The target is the GrdX protein from Peptococcaceae.

Target sequence: MERAFIISNNPKVWQAYPGSQKIEGSLRQVLVHARNLIHLGCSVINHPLAGSVQLNETPFKSLILTAKSKTVDDRSVRLMESAMEVLNHSPALERKWSERVIRDFQRMDLSLLQSAVDSLPAGFILEGGSLPLPEREEERNL

Starting binder sequence: MSVKEEIERIYKKAKRRFKRRKGKSRVFRIGFRLIEIYYKRAKKEKDPQNLRYLLKAAKIAYELFLRHS

Modelled complex:
Amino acid sequence: MERAFIISNNPKVWQAYPGSQKIEGSLRQVLVHARNLIHLGCSVINHPLAGSVQLNETPFKSLILTAKSKTVDDRSVRLMESAMEVLNHSPALERKWSERVIRDFQRMDLSLLQSAVDSLPAGFILEGGSLPLPEREEERNL
Amino acid sequence: MSVKEEIERIYKKAKRRFKRRKGKSRVFRIGFRLIEIYYKRAKKEKDPQNLRYLLKAAKIAYELFLRHS
Repeated sequence: MERAFIISNNPKVWQAYPGSQKIEGSLRQVLVHARNLIHLGCSVINHPLAGSVQLNETPFKSLILTAKSKTVDDRSVRLMESAMEVLNHSPALERKWSERVIRDFQRMDLSLLQSAVDSLPAGFILEGGSLPLPEREEERNL
Repeated sequence: MSVKEEIERIYKKAKRRFKRRKGKSRVFRIGFRLIEIYYKRAKKEKDPQNLRYLLKAAKIAYELFLRHS
């Protein structure tokens, strides 16, 4: 059995996944923390970027990592370097969003993370499991 | 309808709404850009699991787009 864990700056993720590592800070701090863990032997499971997205405009990020191994995963290093490069070329400063907008971004990040967790390969166990989400369903899907 | 066709339908609906609106908020623009990225990636994607992920991502981005349009 392979162990996986979540790191996130999203309070809704912390509530839904009590084993997640809480990053109290920016999206950039989530990426920096993941990079440090990757250099210690963790691997990133979900893609930190879907290409050239301007991530500094969406303030939340959640990543799934494997438990530390003895060797550094070159693929994970390259992925994280690419993500940091995209972020470094996004000069926009942190924006002041309304509470409604922040909650919408939090829900978006949580939903994408849930999809990634649902797609974990057999043989992975997510540390701490998940908790039920009481108000997960709103309207019909598109 | 195939997963690719469903993503394309979402993109076309979003594109029509995006072109029609004046005074676009930043969140509205972010939502559209995400939908566009997922659509472009879906056209090149061959793995059914990745396509399913892209569809879910596109639906979520579309909800954000509609709420802030």

All structures and binding outcomes here are computed predictions, not experimental measurements.

## Mutant 1

What happens when the starting binder receives G31->F in helix 2 and I60->V in helix 3?

Predicted binding is stronger, making this the best design so far. The starting binder has no reliable placement on the target. Now F31 rests against the target's F105 and M108, and V60 against M108 and S111. An aromatic ring plausibly supplies a hydrophobic anchor that glycine cannot, though the edits' contributions cannot be separated.

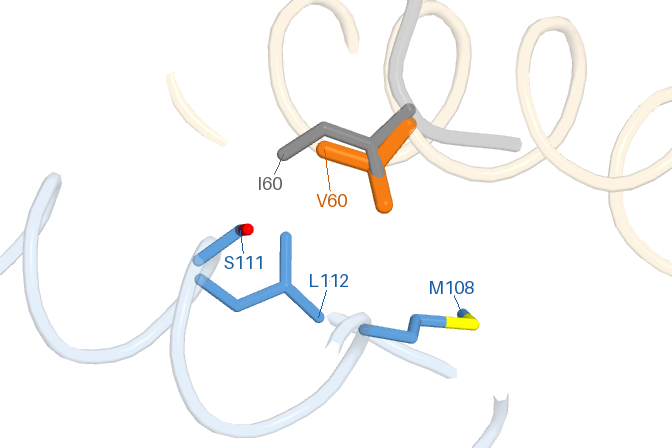
I60->V beside target M108, S111 and L112, with the old side chain gray, the new one orange and target residues blue. Only one of the repeated predictions is pictured each time, with dashes for its possible hydrogen bonds; some don't hold up in repeat predictions, and the text doesn't count them.

## Mutant 2

How does L34->F in helix 2 affect the best design so far?

It strengthens predicted binding and is carried forward. L34 touches only the target's M108, whereas F34 also reaches L112, probably covering more of this nonpolar patch. Elsewhere, binder N50 gains a hydrogen bond to target S119, and binder R67 settles against target R100.

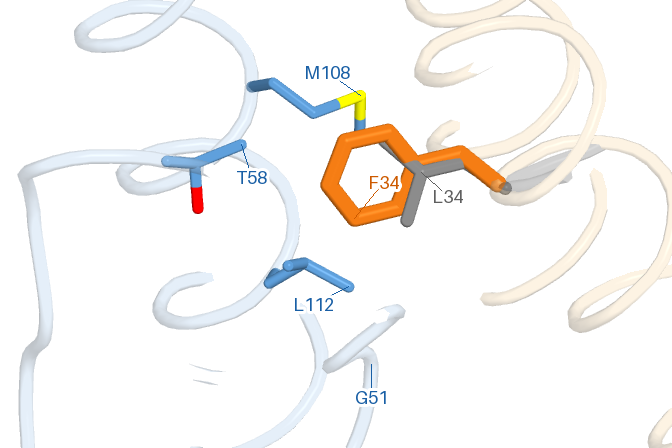
L34->F near target G51, T58, M108 and L112, with the old binder overlaid on the new pose.

## Mutant 3

What does F31->W do in helix 2?

Predicted binding is weaker, so F31 stays. Both rings touch the target's D104, F105 and M108, but the binder shifts. Its I30 trades target E57 and T58 for W97, and its V27 loses F105, although V60 gains contact with M108. The bulkier ring may fit only by displacing its neighbors.

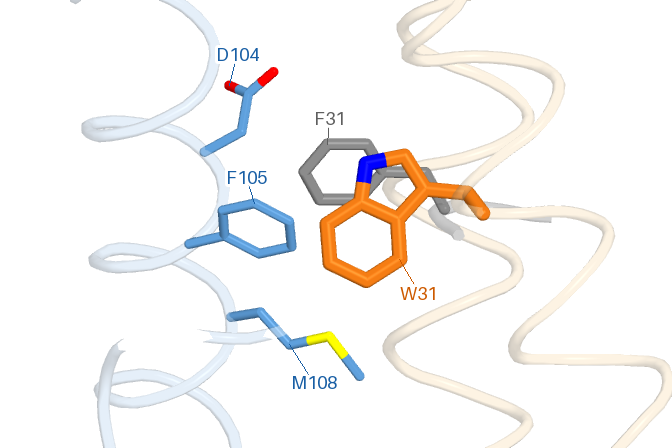
F31->W beside target D104, F105 and M108.

## Mutant 4

Does E6->K in helix 1 change anything?

Predicted binding is about the same, and the edit is not kept. Neither side chain makes lasting contact with the target, which probably explains why the charge reversal matters so little. Binder I37 picks up a contact with target V53, without evident benefit.

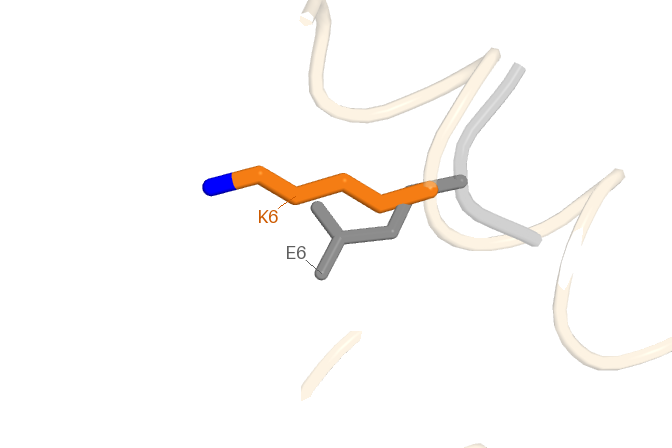
E6->K, with no target residue near enough to draw.

## Mutant 5

How does the binder fare with I30->S in helix 2 and R67->H in helix 3?

Predicted binding is far weaker, and both edits are dropped. Before them, I30 lies against the target's E57, T58 and F105, while R67 forms a salt bridge with D104 and a backbone hydrogen bond with R100. The mutant has no dependable pose. Serine offers little nonpolar surface and histidine is short and mostly uncharged, so either could be responsible.

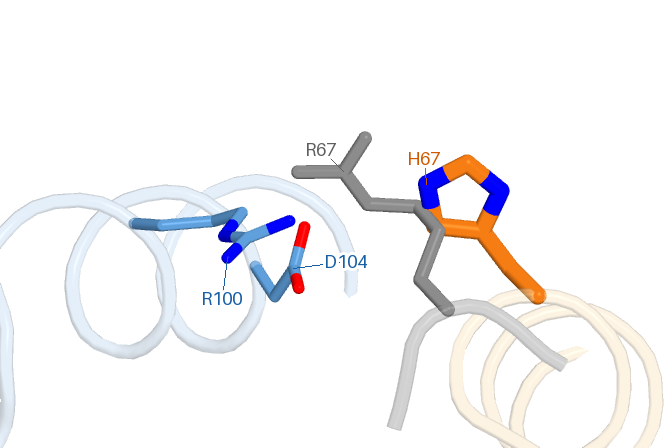
R67->H near target R100 and D104.

## Mutant 6

What follows from R33->K in helix 2?

Predicted binding barely changes, so R33 remains. Lysine keeps arginine's salt bridge to the target's E57 but loses its contact with V53, and binder V27 loses target F105. Preserving the positive charge appears to be enough here.

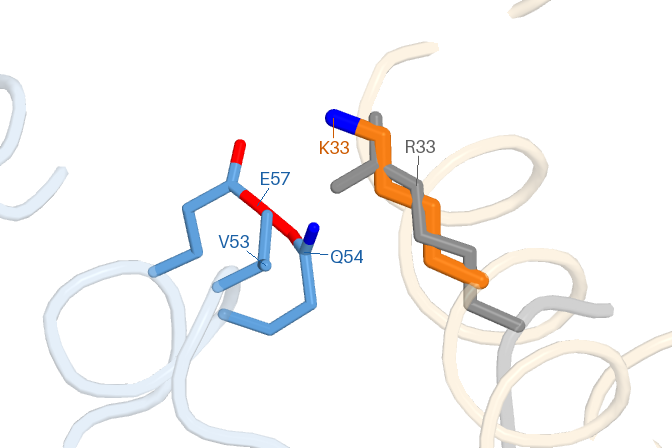
R33->K near target V53, Q54 and E57.

## Mutant 7

What is the effect of pairing F31->I with Y38->F in helix 2?

The pair weakens predicted binding and is set aside. F31 touches the target's D104, F105 and M108, but I31 holds no consistent contact. Position 38 keeps target L112 while exchanging M108 for S111. Isoleucine's shorter reach is a likely cause, though removing the tyrosine hydroxyl may also contribute.

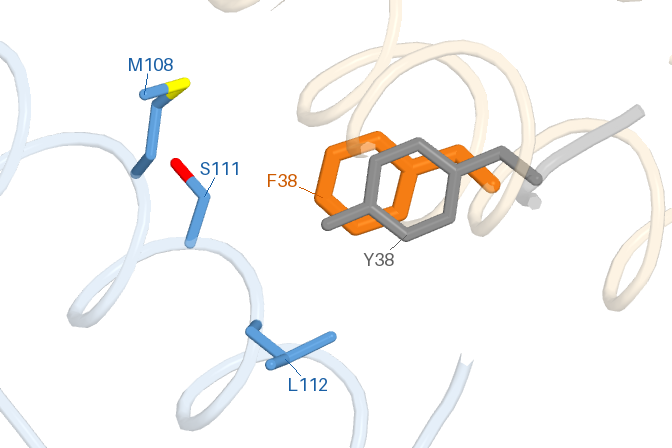
Y38->F beside target M108, S111 and L112.

## Mutant 8

What happens with the charge reversal R26->E in helix 2?

Weaker binding is predicted, so R26 stays. Arginine forms a salt bridge with the target's E57 and lies against R95 and W97, despite sharing R95's charge. Glutamate pairs with R95 instead and still touches W97, while binder R67 loses its packing against target R100. The bridge to E57 seems worth more than relieving the repulsion from R95.

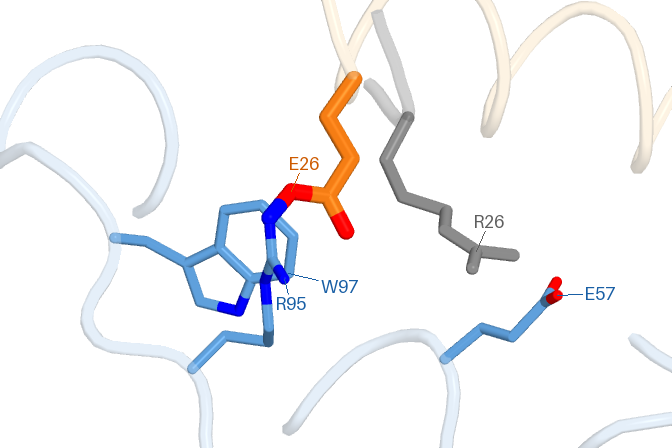
R26->E among target E57, R95 and W97.

## Mutant 9

How do R26->F in helix 2 and E63->I in helix 3 perform together?

Predicted binding is weaker, and neither is retained. F26 still lies against the target's R95 and W97 but cannot pair with E57. I63 gives up the salt bridge to target R107 and touches E138 and L142, while binder V60 reaches target E139. These new contacts near the target's C-terminus apparently fail to repay the two lost charge pairs.

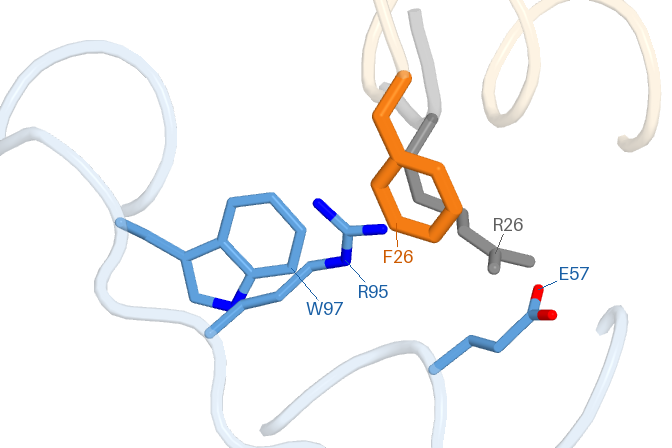
R26->F among target E57, R95 and W97.

## Mutant 10

What if R26->E is accompanied by R20->K in helix 1?

This mutant has weaker predicted binding than the best design so far and is discarded. Position 20 has no stable target contact with either side chain. E26 pairs with the target's R95 but lacks arginine's contacts with E57 and W97, and binder L64 loses target M108. Since R26->E alone is also unfavorable, it is the likely cause.

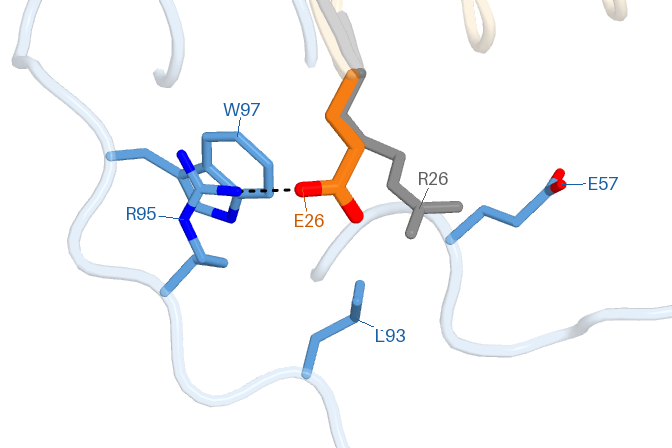
R26->E near target E57, L93, R95 and W97.

## Mutant 11

What comes of combining R26->Q and I30->F in helix 2?

Predicted binding weakens, so both are left behind. Q26 only grazes the target's R95, losing E57 and W97. F30 keeps target F105 but exchanges E57 and T58 for W97. The binder shifts, gaining contacts at its Y53 and V60, while its F31 loses target D104 and M108 and its V27 loses F105. The missing charge, the added bulk or both may be responsible.

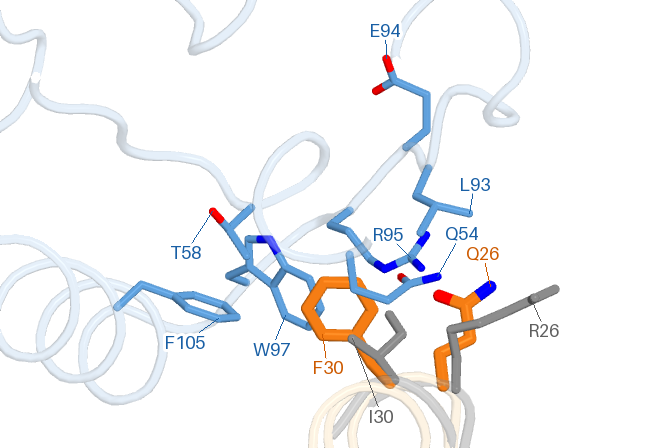
R26->Q and I30->F near target T58, R95, W97 and F105, with the old binder overlaid on the new pose.

## Mutant 12

What does Y53->R do in helix 3?

Predicted binding is stronger, and this becomes the best design so far. Both side chains rest against the target's D118. A positive charge should suit that aspartate, although no salt bridge appears in this mutant. Binder Y38 gains a hydrogen bond to target S111, but binder V27, N50 and E63 lose their links to F105, S119 and R107, respectively. The contacts only partly explain the gain.

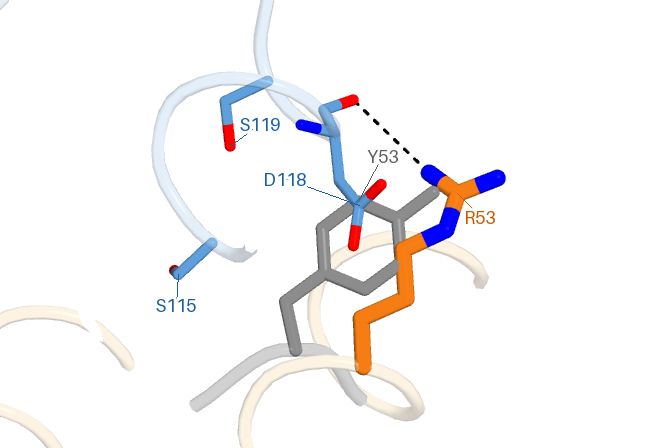
Y53->R near target S115, D118 and S119.

## Mutant 13

How does the binder respond to L54->E in helix 3?

Predicted binding holds about level, so L54 stays. Leucine just brushes the target's S115, and glutamate makes no persistent contact, suggesting a peripheral position. Binder Y38 loses contacts with target M108, S111 and L112, perhaps offset by gains at binder R53, V60 and E63.

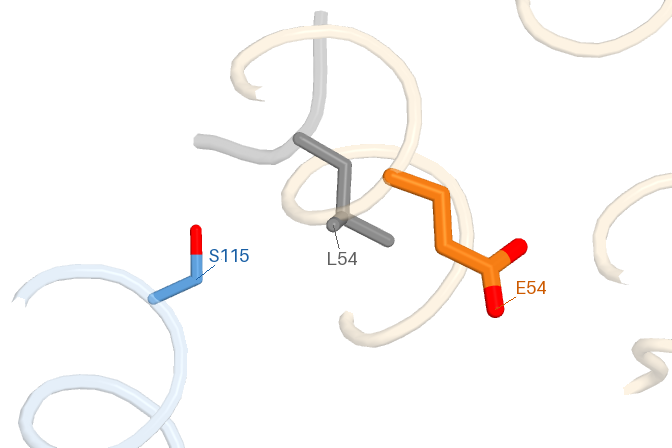
L54->E near target S115.

## Mutant 14

What results from I37->M in helix 2 together with A57->M in helix 3?

Far stronger binding is predicted, and both edits join the best design so far. Binder I37 touches the target's G51, V53 and L112, whereas M37 lies along G51 and S52. Binder A57 scarcely reaches target S111, but M57 extends to L112 and S115. Binder R53 now forms a salt bridge with target D118, although F34 loses L112 and Y38 loses two hydrogen bonds. The flexible methionines may fill the interface better, but neither is tested alone.

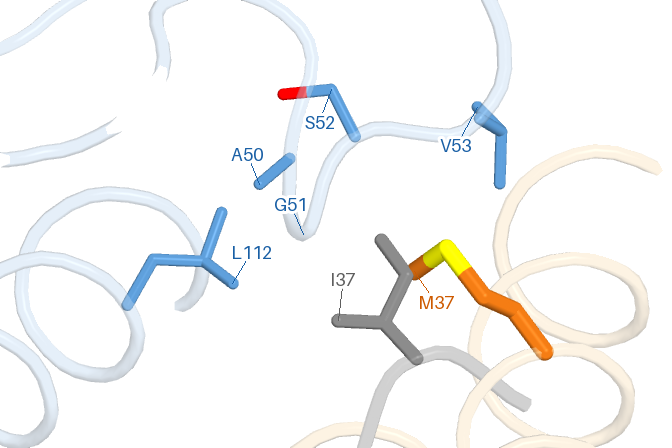
I37->M near target A50, G51, S52, V53 and L112.

## Mutant 15

Does F34->M in helix 2 make a difference?

Predicted binding is essentially unchanged, and F34 is retained. Phenylalanine touches the target's V53, T58 and M108, and methionine keeps all but T58. In this design, a long nonpolar side chain seems to serve as well as a ring.

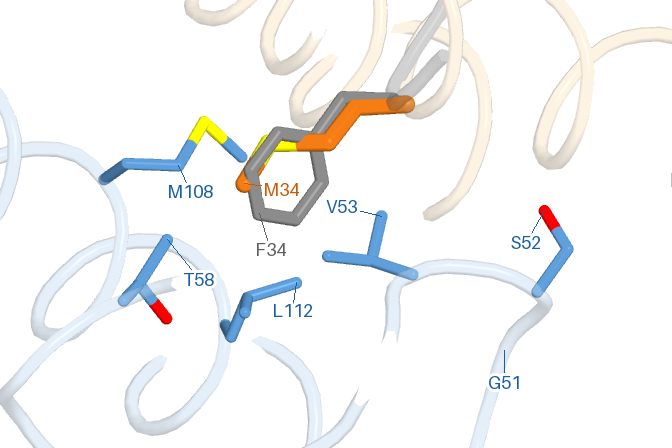
F34->M near target V53, T58, M108 and L112.

## Mutant 16

How do R26->K and F34->Y fare together in helix 2?

They leave predicted binding about the same and are not adopted. Like arginine, K26 forms a salt bridge with the target's E57 and lies against R95 and W97. Y34 keeps target V53 and M108 but loses T58. Conserving charge at one position and bulk at the other probably preserves the fit.

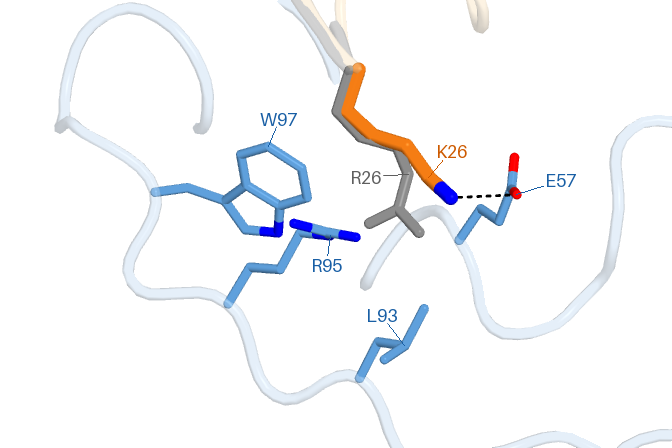
R26->K near target E57, L93, R95 and W97.

## Mutant 17

What happens with V60->I and L64->V in helix 3?

Predicted binding becomes far weaker, and both edits are discarded. Position 60 keeps the target's M108 but trades S111 for R107. L64 spans target D104, R107 and M108, whereas V64 reaches only D104. Binder R53 and R67 also lose their backbone hydrogen bonds with target D118 and R100. Enlarging one side chain while shortening its neighbor may unseat the helix, though neither edit can be singled out.

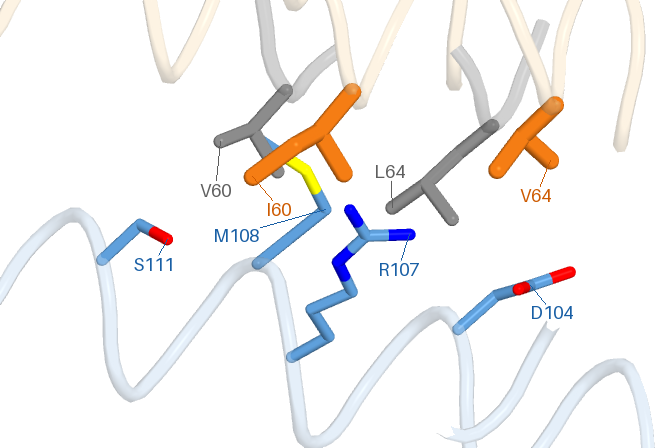
V60->I and L64->V beside target D104, R107, M108 and S111.

## What the predictions favor

The best design overall is mutant 14, which carries G31->F, L34->F, I37->M, Y53->R, A57->M and I60->V. It has a confidently modelled interface and far stronger predicted binding than the starting binder.

Final binder sequence: MSVKEEIERIYKKAKRRFKRRKGKSRVFRIFFRFIEMYYKRAKKEKDPQNLRRLLKMAKVAYELFLRHS

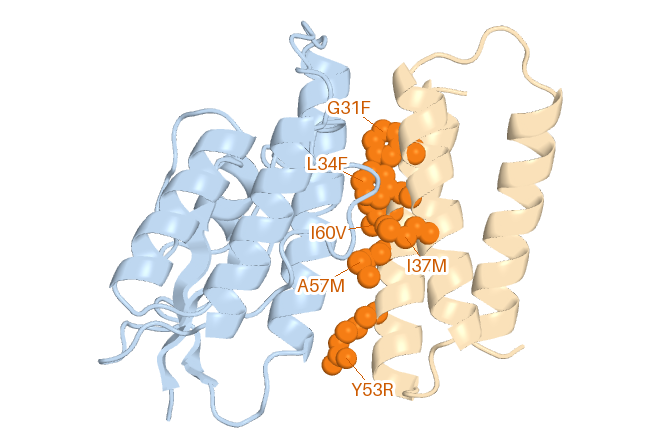
The final complex, with the target pale blue, the binder pale orange and side chains that differ from the start as orange spheres.

The predictions favor a hydrophobic center on the target's helical face around F105, M108 and L112. Binder F31, F34, Y38, V60, A61 and L64 surround M108, while V27 and I30 cover F105. Position 31 does best with phenylalanine, and position 34 accepts phenylalanine, methionine or, alongside K26, tyrosine. Methionines at binder positions 37 and 57 are favored as a pair, reaching the target's G51–S52 loop and its L112 and S115.

Around this center, the predictions favor complementary charges: arginine or lysine at binder positions 26 and 33 for target E57, and arginine at 53 for target D118. Binder R67 pairs with target D104, and binder E63 with target R107, though neither is tested alone. The edits at binder positions 6 and 54 matter little.

The predictions argue against tryptophan at binder position 31 and glutamate at 26, and every mutant lacking a positive charge at 26 fares worse. The pairs to avoid most are I30->S with R67->H and V60->I with L64->V, and F31->I with Y38->F is also unfavorable.